A protein surface that mixes nonpolar side chains, charges and backbone polar groups poses a matching problem: a binder has to cover the oily parts closely while giving a partner to any polar group it takes out of water. Here the surface belonged to a DUF2288 family protein from Pleionea, and the binder was a nanobody. Nothing was tested at the bench, so all structures and effects on binding are a model's predictions.

Target sequence: MSSDNTPESVTDKLNLETAVVAWAEIERFFAKGQLYIVEQQQDLISTAARVSNDDKSFIEQQLNNKQLFLPTIDWVKQNCQTDTPFWAVVVAPFVFAQKK

Starting nanobody: QVQLVESGGGLVRTGGSLRLSCAASGSLSWDYDMKWYRQAPGLQREWIATILRNGFIFYASSVEGRFTGSRENEETVYLYLNNLEPEDTAVYYCEVRDNASDAGYWGQGTQVTVSS

Predicted complex (target, then binder):
Amino acid sequence: MSSDNTPESVTDKLNLETAVVAWAEIERFFAKGQLYIVEQQQDLISTAARVSNDDKSFIEQQLNNKQLFLPTIDWVKQNCQTDTPFWAVVVAPFVFAQKK
Amino acid sequence: QVQLVESGGGLVRTGGSLRLSCAASGSLSWDYDMKWYRQAPGLQREWIATILRNGFIFYASSVEGRFTGSRENEETVYLYLNNLEPEDTAVYYCEVRDNASDAGYWGQGTQVTVSS
């Protein structure tokens, strides 16, 4: 029996708070260095949950492996147009996004 | 079916304020993203704000600092328009997508006219 305080319960909550947004809607967070990209094969909600729980070793591993990254201008030029859709979740002050 | 009704538009002078509302009704599924757009005559529809279910809001740079969104509940959002300028003249629309049907719904819009 799962309890309400499990990682699954946190993940379920964040999954309900995830939105589909266009690049234009999150571009300002990129400009402020507050946008992280979650690599396509990673789980956006699991990553956000680990960040919310301040799991420093997981975050460091993801950053070192480029599974989580601050996008560069070149990455944006190659991957983003105004209407490019992303899954996004907010773990303030950061936005975590994954190309849809 | 989902029905959207925008309201609160009107004629105001430059520097004035309005509150727009968008109410969704009907058979709603769980996960709606509610968004505001506007369209001036002869122009393409412009995204202006996205209001997440948890109350966090993304704004277009053109309106940030002047417009403020809020979510009253899962079916109703507001958009406060402050310091209005003639270029804000447009029909304002809300959009919601029903995740169950993967359909987008738009209201008929509410006219905002800003005079000098």

Residues are numbered sequentially along each chain, without an antibody numbering scheme, and all changes were in the binder. Each mutant was made from the current lead and compared with it, and its changes were kept only if it became the new lead. The first lead was the starting nanobody, which the model could not place on the target with confidence.

## Mutant 1: W30L/D33P/K35N

Binding after W30L/D33P/K35N was predicted to be weaker. These CDR1 changes removed a large aromatic ring and two charges, and introduced a backbone-restricting proline. Neither the mutant nor its parent had a reliable pose, so contacts could not explain the difference.

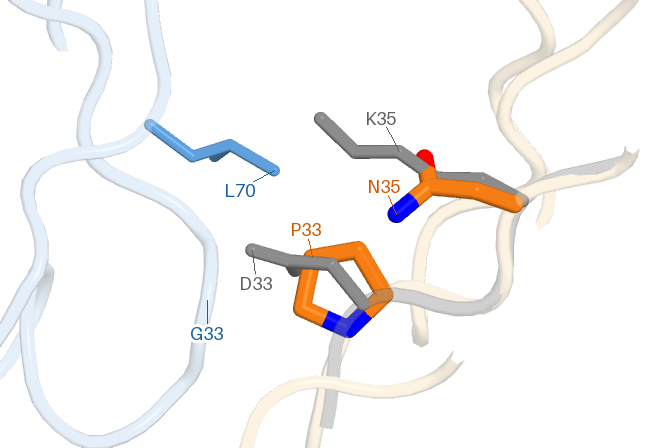
D33P and K35N near target G33 and L70, with the old binder laid onto the new pose; in the close-ups, old side chains are gray, new ones orange and target residues blue. Only one of the repeated predictions is pictured each time, with dashes for its possible hydrogen bonds; only those that persist from model to model count as bonds in the text.

## Mutant 2: L52F

Given L52F, the model expected greatly improved binding, and this mutant became the current lead. The nanobody now took up a well-defined position, with F52 in CDR2 resting against target T18 and A19. A broad, flat ring probably covered these small residues better than leucine could.

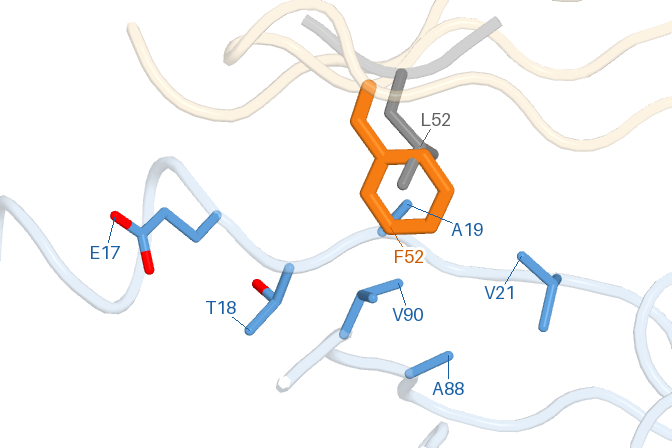
L52F with target E17, T18, A19, V21, A88 and V90.

## Mutant 3: N99Y

Versus the current lead, N99Y was predicted to bind worse. In CDR3, N99 had lain against target W87. The tyrosine instead leaned on target V20 and hydrogen-bonded to its backbone. The new bond apparently did not make up for losing W87 or for fitting in a bulkier residue.

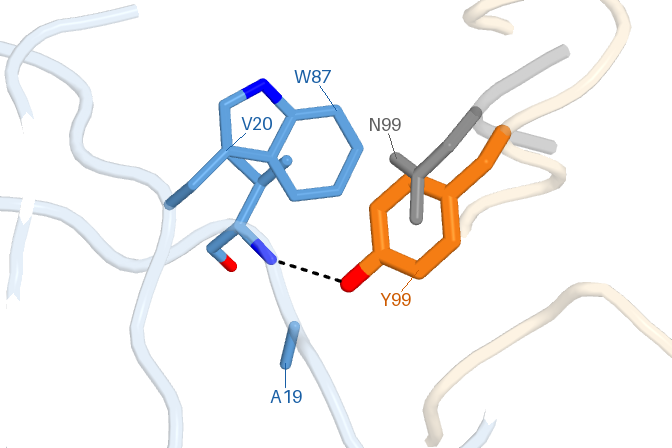
N99Y with target A19, V20 and W87.

## Mutant 4: K35N/F58I/D102Y

Under K35N/F58I/D102Y, modelled binding was far worse, and the pose became uncertain. In the lead, K35 hydrogen-bonded to the backbone of target V20 and formed a salt bridge with target E25. F58 sat in a hydrophobic patch of target V21, I26, F29, V90 and V95, while D102 paired with target K100. The mutant removed both binder charges and the ring together, so the cost could not be assigned to one change.

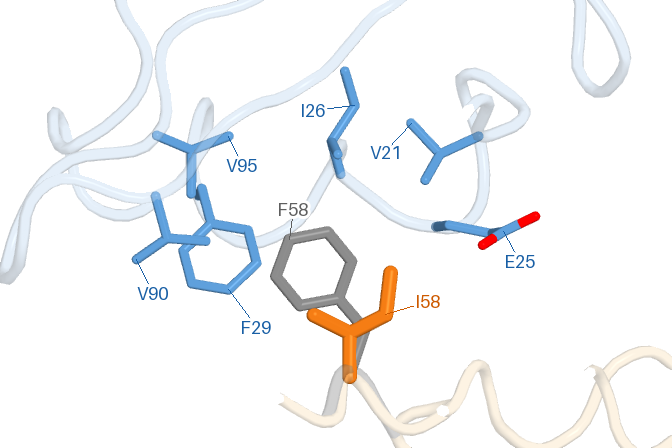
F58I with target V21, E25, I26, F29, V90 and V95, the mutant laid onto the lead's pose.

## Mutant 5: N54Y

Adding N54Y was expected to make binding much weaker. N54 in CDR2 had rested against target E17, and with tyrosine the model no longer settled on a pose. The ring may have been too large for this spot beside an acidic residue.

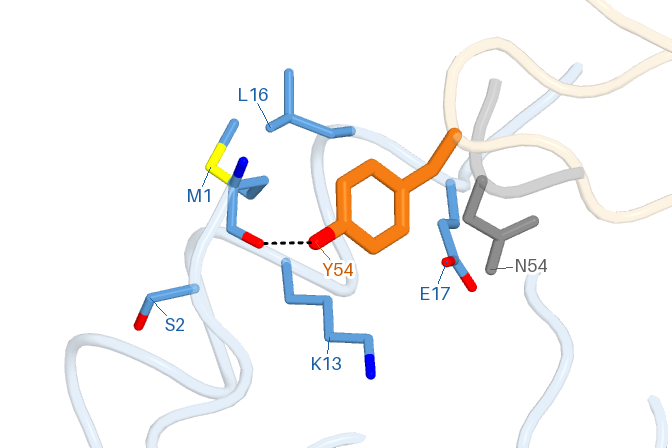
N54Y with target M1, S2, K13, L16 and E17.

## Mutant 6: I57V

I57V produced predicted binding about equivalent to that of the current lead, and was not kept. Neither residue made lasting contact with the target, which probably explains why trimming a carbon from this CDR2 side chain mattered little. Binder F52 lost its contact with target T18 at no evident cost.

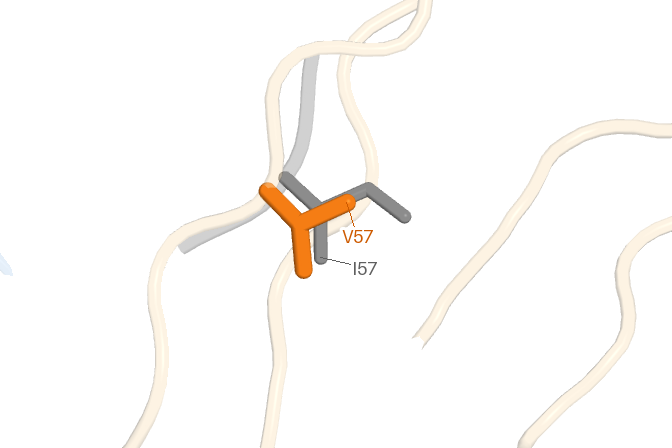
I57V, with no target residue close enough to draw.

## Mutant 7: K35D/T50S/R53Y

Binding after K35D/T50S/R53Y was computed to be far weaker, with no dependable pose. Binder K35 and T50 had both engaged target E25, through a salt bridge and a hydrogen bond respectively. Binder R53 had hydrogen-bonded to the backbone of target N15 and lain along target L16. An aspartate facing E25 would turn attraction into repulsion, a plausible cause, although the other changes may have contributed.

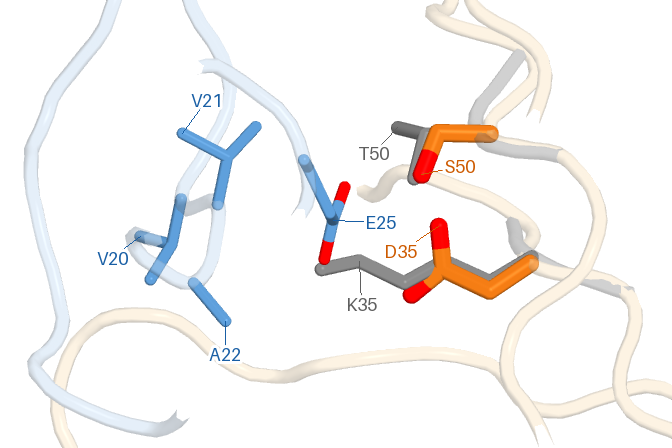
K35D and T50S with target V20, V21, A22 and E25, the mutant laid onto the lead's pose.

## Mutant 8: D31P/F52I/Y59F

Given D31P/F52I/Y59F, the model expected sharply diminished binding. Binder residue 31 remained peripheral, grazing target N15 instead of W87. F59 kept the hydrogen bond to target R28, which came from the binder's backbone and needed no hydroxyl. I52 still met target A19 but not T18. Loss of the ring at 52 was a likely cause, though the proline could also have strained CDR1.

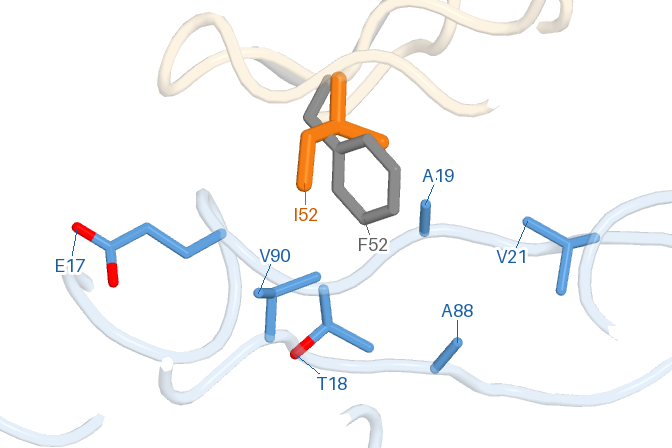
F52I with target E17, T18, A19, V21, A88 and V90.

## Mutant 9: D33L/R53Y/F56Y

Versus the current lead, D33L/R53Y/F56Y was predicted to bind far worse, and could not be placed reliably. Binder D33 had lain against target A19 and hydrogen-bonded to the backbone of target V20, a bond that a leucine side chain cannot make. The mutant also replaced the arginine beside target N15 and L16, and added a hydroxyl to the ring that had covered target V90. Any of these might have hurt.

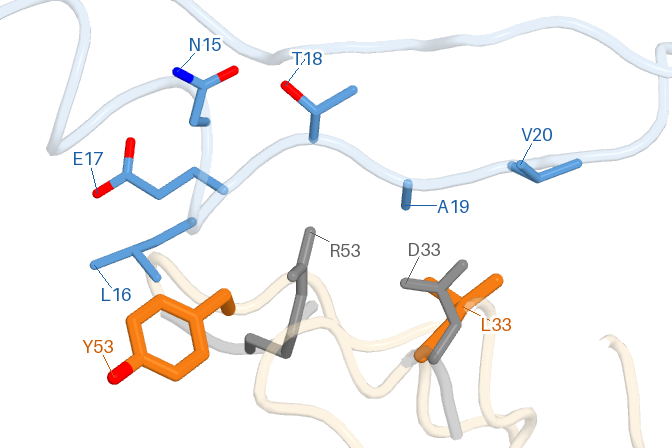
D33L and R53Y with target N15, L16, E17, T18, A19 and V20.

## Mutant 10: D33N/R53N/F56D

Under D33N/R53N/F56D, modelled binding was much worse, and the pose was again unresolved. F56D put a charge where a ring had met nonpolar target V90, which is usually costly. R53N shortened the side chain that reached target N15, and D33N altered the group next to the target V20 backbone. Their separate effects were unknown.

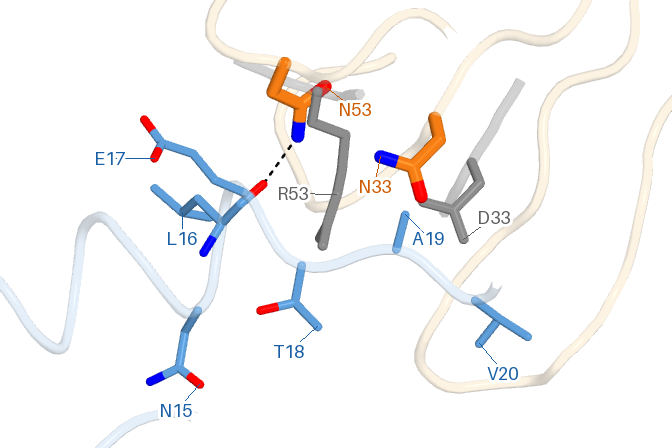
D33N and R53N with target N15, L16, E17, T18, A19 and V20.

## Mutant 11: W30S/D31N/D33T

Adding W30S/D31N/D33T was expected to make binding tighter, and this mutant became the current lead. T33 preserved aspartate's contact with target A19 and the hydrogen bond to the target V20 backbone. S30 only brushed target L16, where tryptophan had pressed against N15 and L16. N31 lightly touched target N15, T18 and W87, and binder F52 lost contact with T18.

The contacts alone did not explain the gain. Shedding two negative charges near an acidic target may have helped, but no change was isolated.

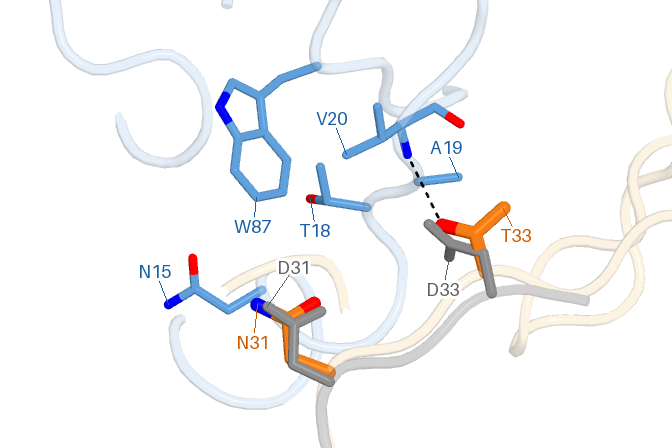
D33T and D31N with target N15, T18, A19, V20 and W87.

## Mutant 12: F58Y

F58Y produced far looser predicted binding than the current lead, and left the pose in doubt. The only addition was a hydroxyl, on the ring surrounded by target V21, I26, F29, V90 and V95. That patch probably offered it neither room nor a hydrogen-bonding partner. Together with the earlier mutant containing F58I, this suggested a close fit to phenylalanine.

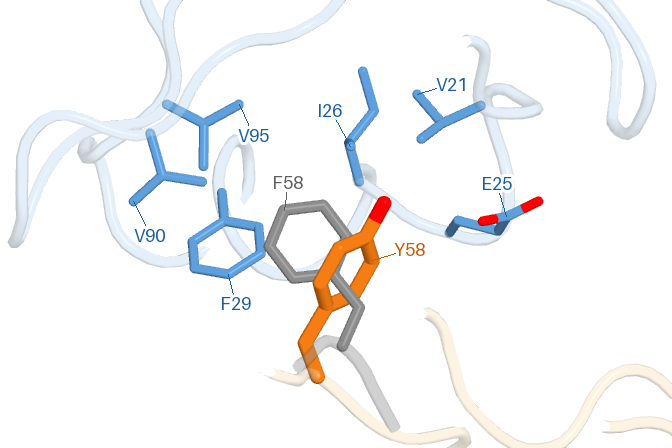
F58Y with target V21, E25, I26, F29, V90 and V95.

## Mutant 13: A100G

Binding after A100G was predicted to be about the same, so the lead was unchanged. This CDR3 alanine had no persistent contact with the target, and glycine only grazed target K100. The methyl group seemed to contribute little.

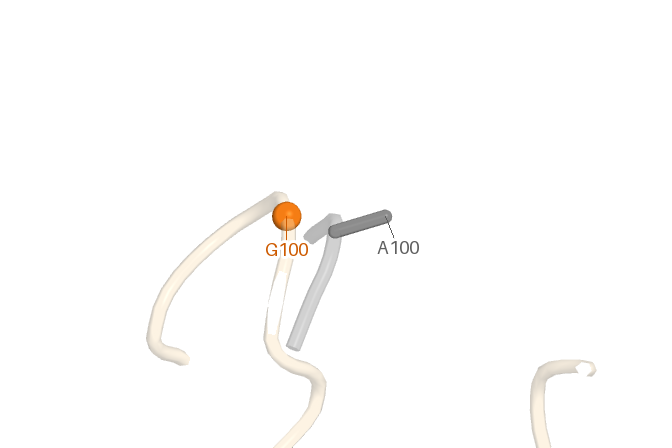
A100G, with no target residue near enough to show.

## Mutant 14: A100G/A103V/G104S

Given A100G/A103V/G104S, the model expected improved binding, and this mutant became the current lead. None of these CDR3 positions held a steady contact before or after, but binder R97 now lay against target V20. The changes may have acted indirectly, by adjusting the loop's shape. Since A100G alone had been neutral, the gain presumably required A103V, G104S or both.

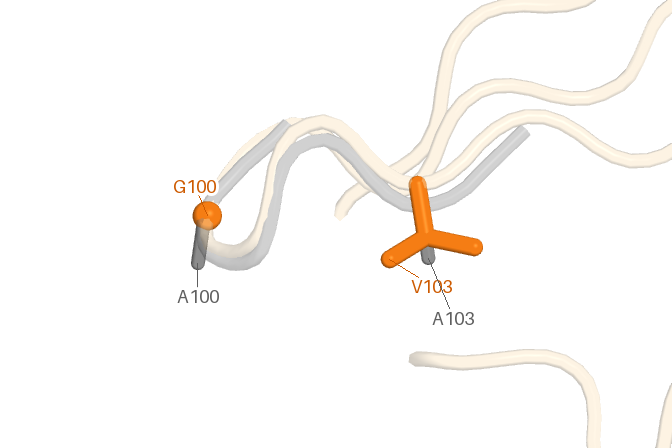
A100G and A103V, with no target residue within drawing distance.

## Mutant 15: F52R

Versus the current lead, F52R was predicted to bind far worse, with no trustworthy pose. In this lead, F52 covered target A19, A88 and V90, all nonpolar strand residues. A flexible, charged arginine probably fitted them poorly and would have lost water without gaining a partner there.

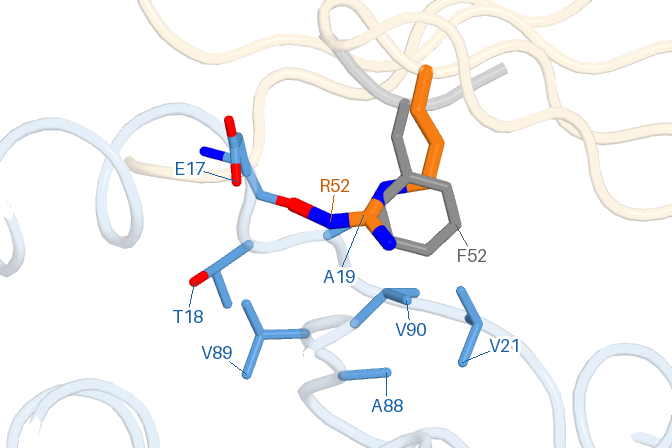
F52R with target E17, T18, A19, V21, A88, V89 and V90.

## Mutant 16: F52Y

Under F52Y, modelled binding was far worse. Tyrosine kept target A19 and V90, reached target E17 and T18, and traded packing against target A88 for a hydrogen bond to its backbone. The contacts looked reasonable and did not account for so large a drop. Accommodating the hydroxyl may have pushed the ring out of its best position.

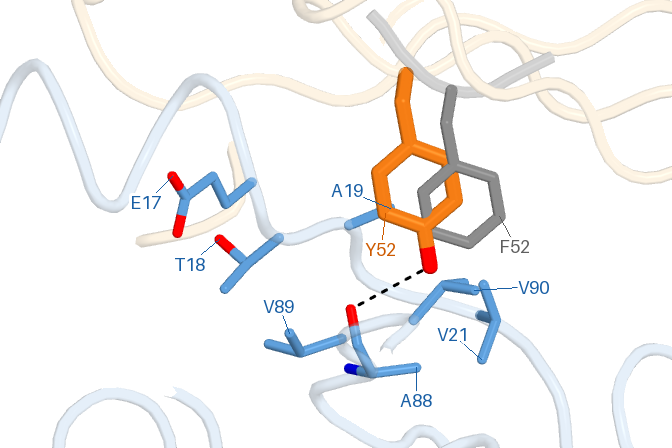
F52Y with target E17, T18, A19, V21, A88, V89 and V90.

## Mutant 17: T33N/R53T/R97E

Adding T33N/R53T/R97E was expected to make binding much weaker, and the model could no longer position the binder confidently. T33 had met target A19 and the V20 backbone, whereas R53 by now only skimmed target L16. R97 had lain on target V20, close to the like charge of target K100. Glutamate might have relieved that repulsion, but any benefit was outweighed, perhaps by disturbed contacts around V20 or by the binder's more negative charge.

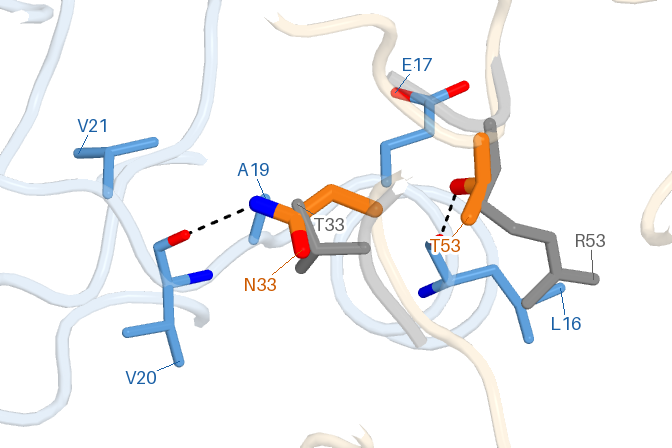
T33N and R53T with target L16, E17, A19, V20 and V21.

## Mutant 18: T33D/F52L/V103A

T33D/F52L/V103A, which restored three starting residues, produced far looser predicted binding than the current lead. D33 kept threonine's contacts, and residue 103 stayed clear of the target. L52, however, only brushed target E17, A19 and V90, and binder Y59 lost its backbone hydrogen bond to target R28. Given the large effect of L52F alone, losing the ring was probably the main cause.

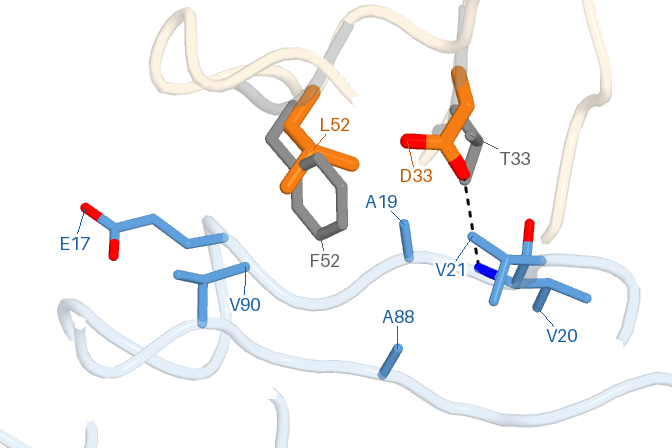
F52L and T33D with target E17, A19, V20, V21, A88 and V90.

## What the predictions favored

The best design was mutant 14, which carried W30S/D31N/D33T/L52F/A100G/A103V/G104S. It had a confidently modelled interface and far better predicted binding than the start.

Final nanobody: QVQLVESGGGLVRTGGSLRLSCAASGSLSSNYTMKWYRQAPGLQREWIATIFRNGFIFYASSVEGRFTGSRENEETVYLYLNNLEPEDTAVYYCEVRDNGSDVSYWGQGTQVTVSS

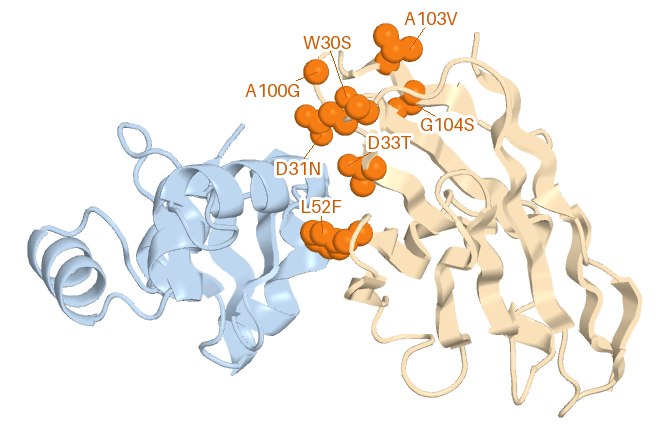
The whole final complex, with the target pale blue, the binder pale orange and side chains that differ from the start as orange spheres.

The predictions favored a core of CDR2 phenylalanines on the target's nonpolar surface. F52 covered target A19, A88 and V90, F58 sat among target V21, I26, F29, V90 and V95, and F56 lay on target V90 and A92. The evidence was firmest at 52 and 58, where even tyrosine was strongly disfavored on its own. Position 56 was changed only alongside others.

Around that core, the model favored matched polar groups. Binder T33 and K35 hydrogen-bonded to the target V20 backbone, with threonine or aspartate able to serve at 33. Target E25 was met by the positive charge of K35, a hydrogen bond from T50 and packing from W47. Target R28 paired with binder E64 and the Y59 backbone, and target K100 with binder D102. These pairings were supported by the modelled structure and, for some, by combined mutants, but not by single changes.

At the edges, compact asparagines were preferred to tyrosine at 54, beside target E17, and at 99, beside target V20 and W87. Small trims at 57 and 100 were tolerated, and CDR3 changes away from the interface appeared able to help. The predictions argued against adding hydroxyls or charges to the hydrophobic core, replacing its rings with aliphatic side chains, or facing target E25 with an acid.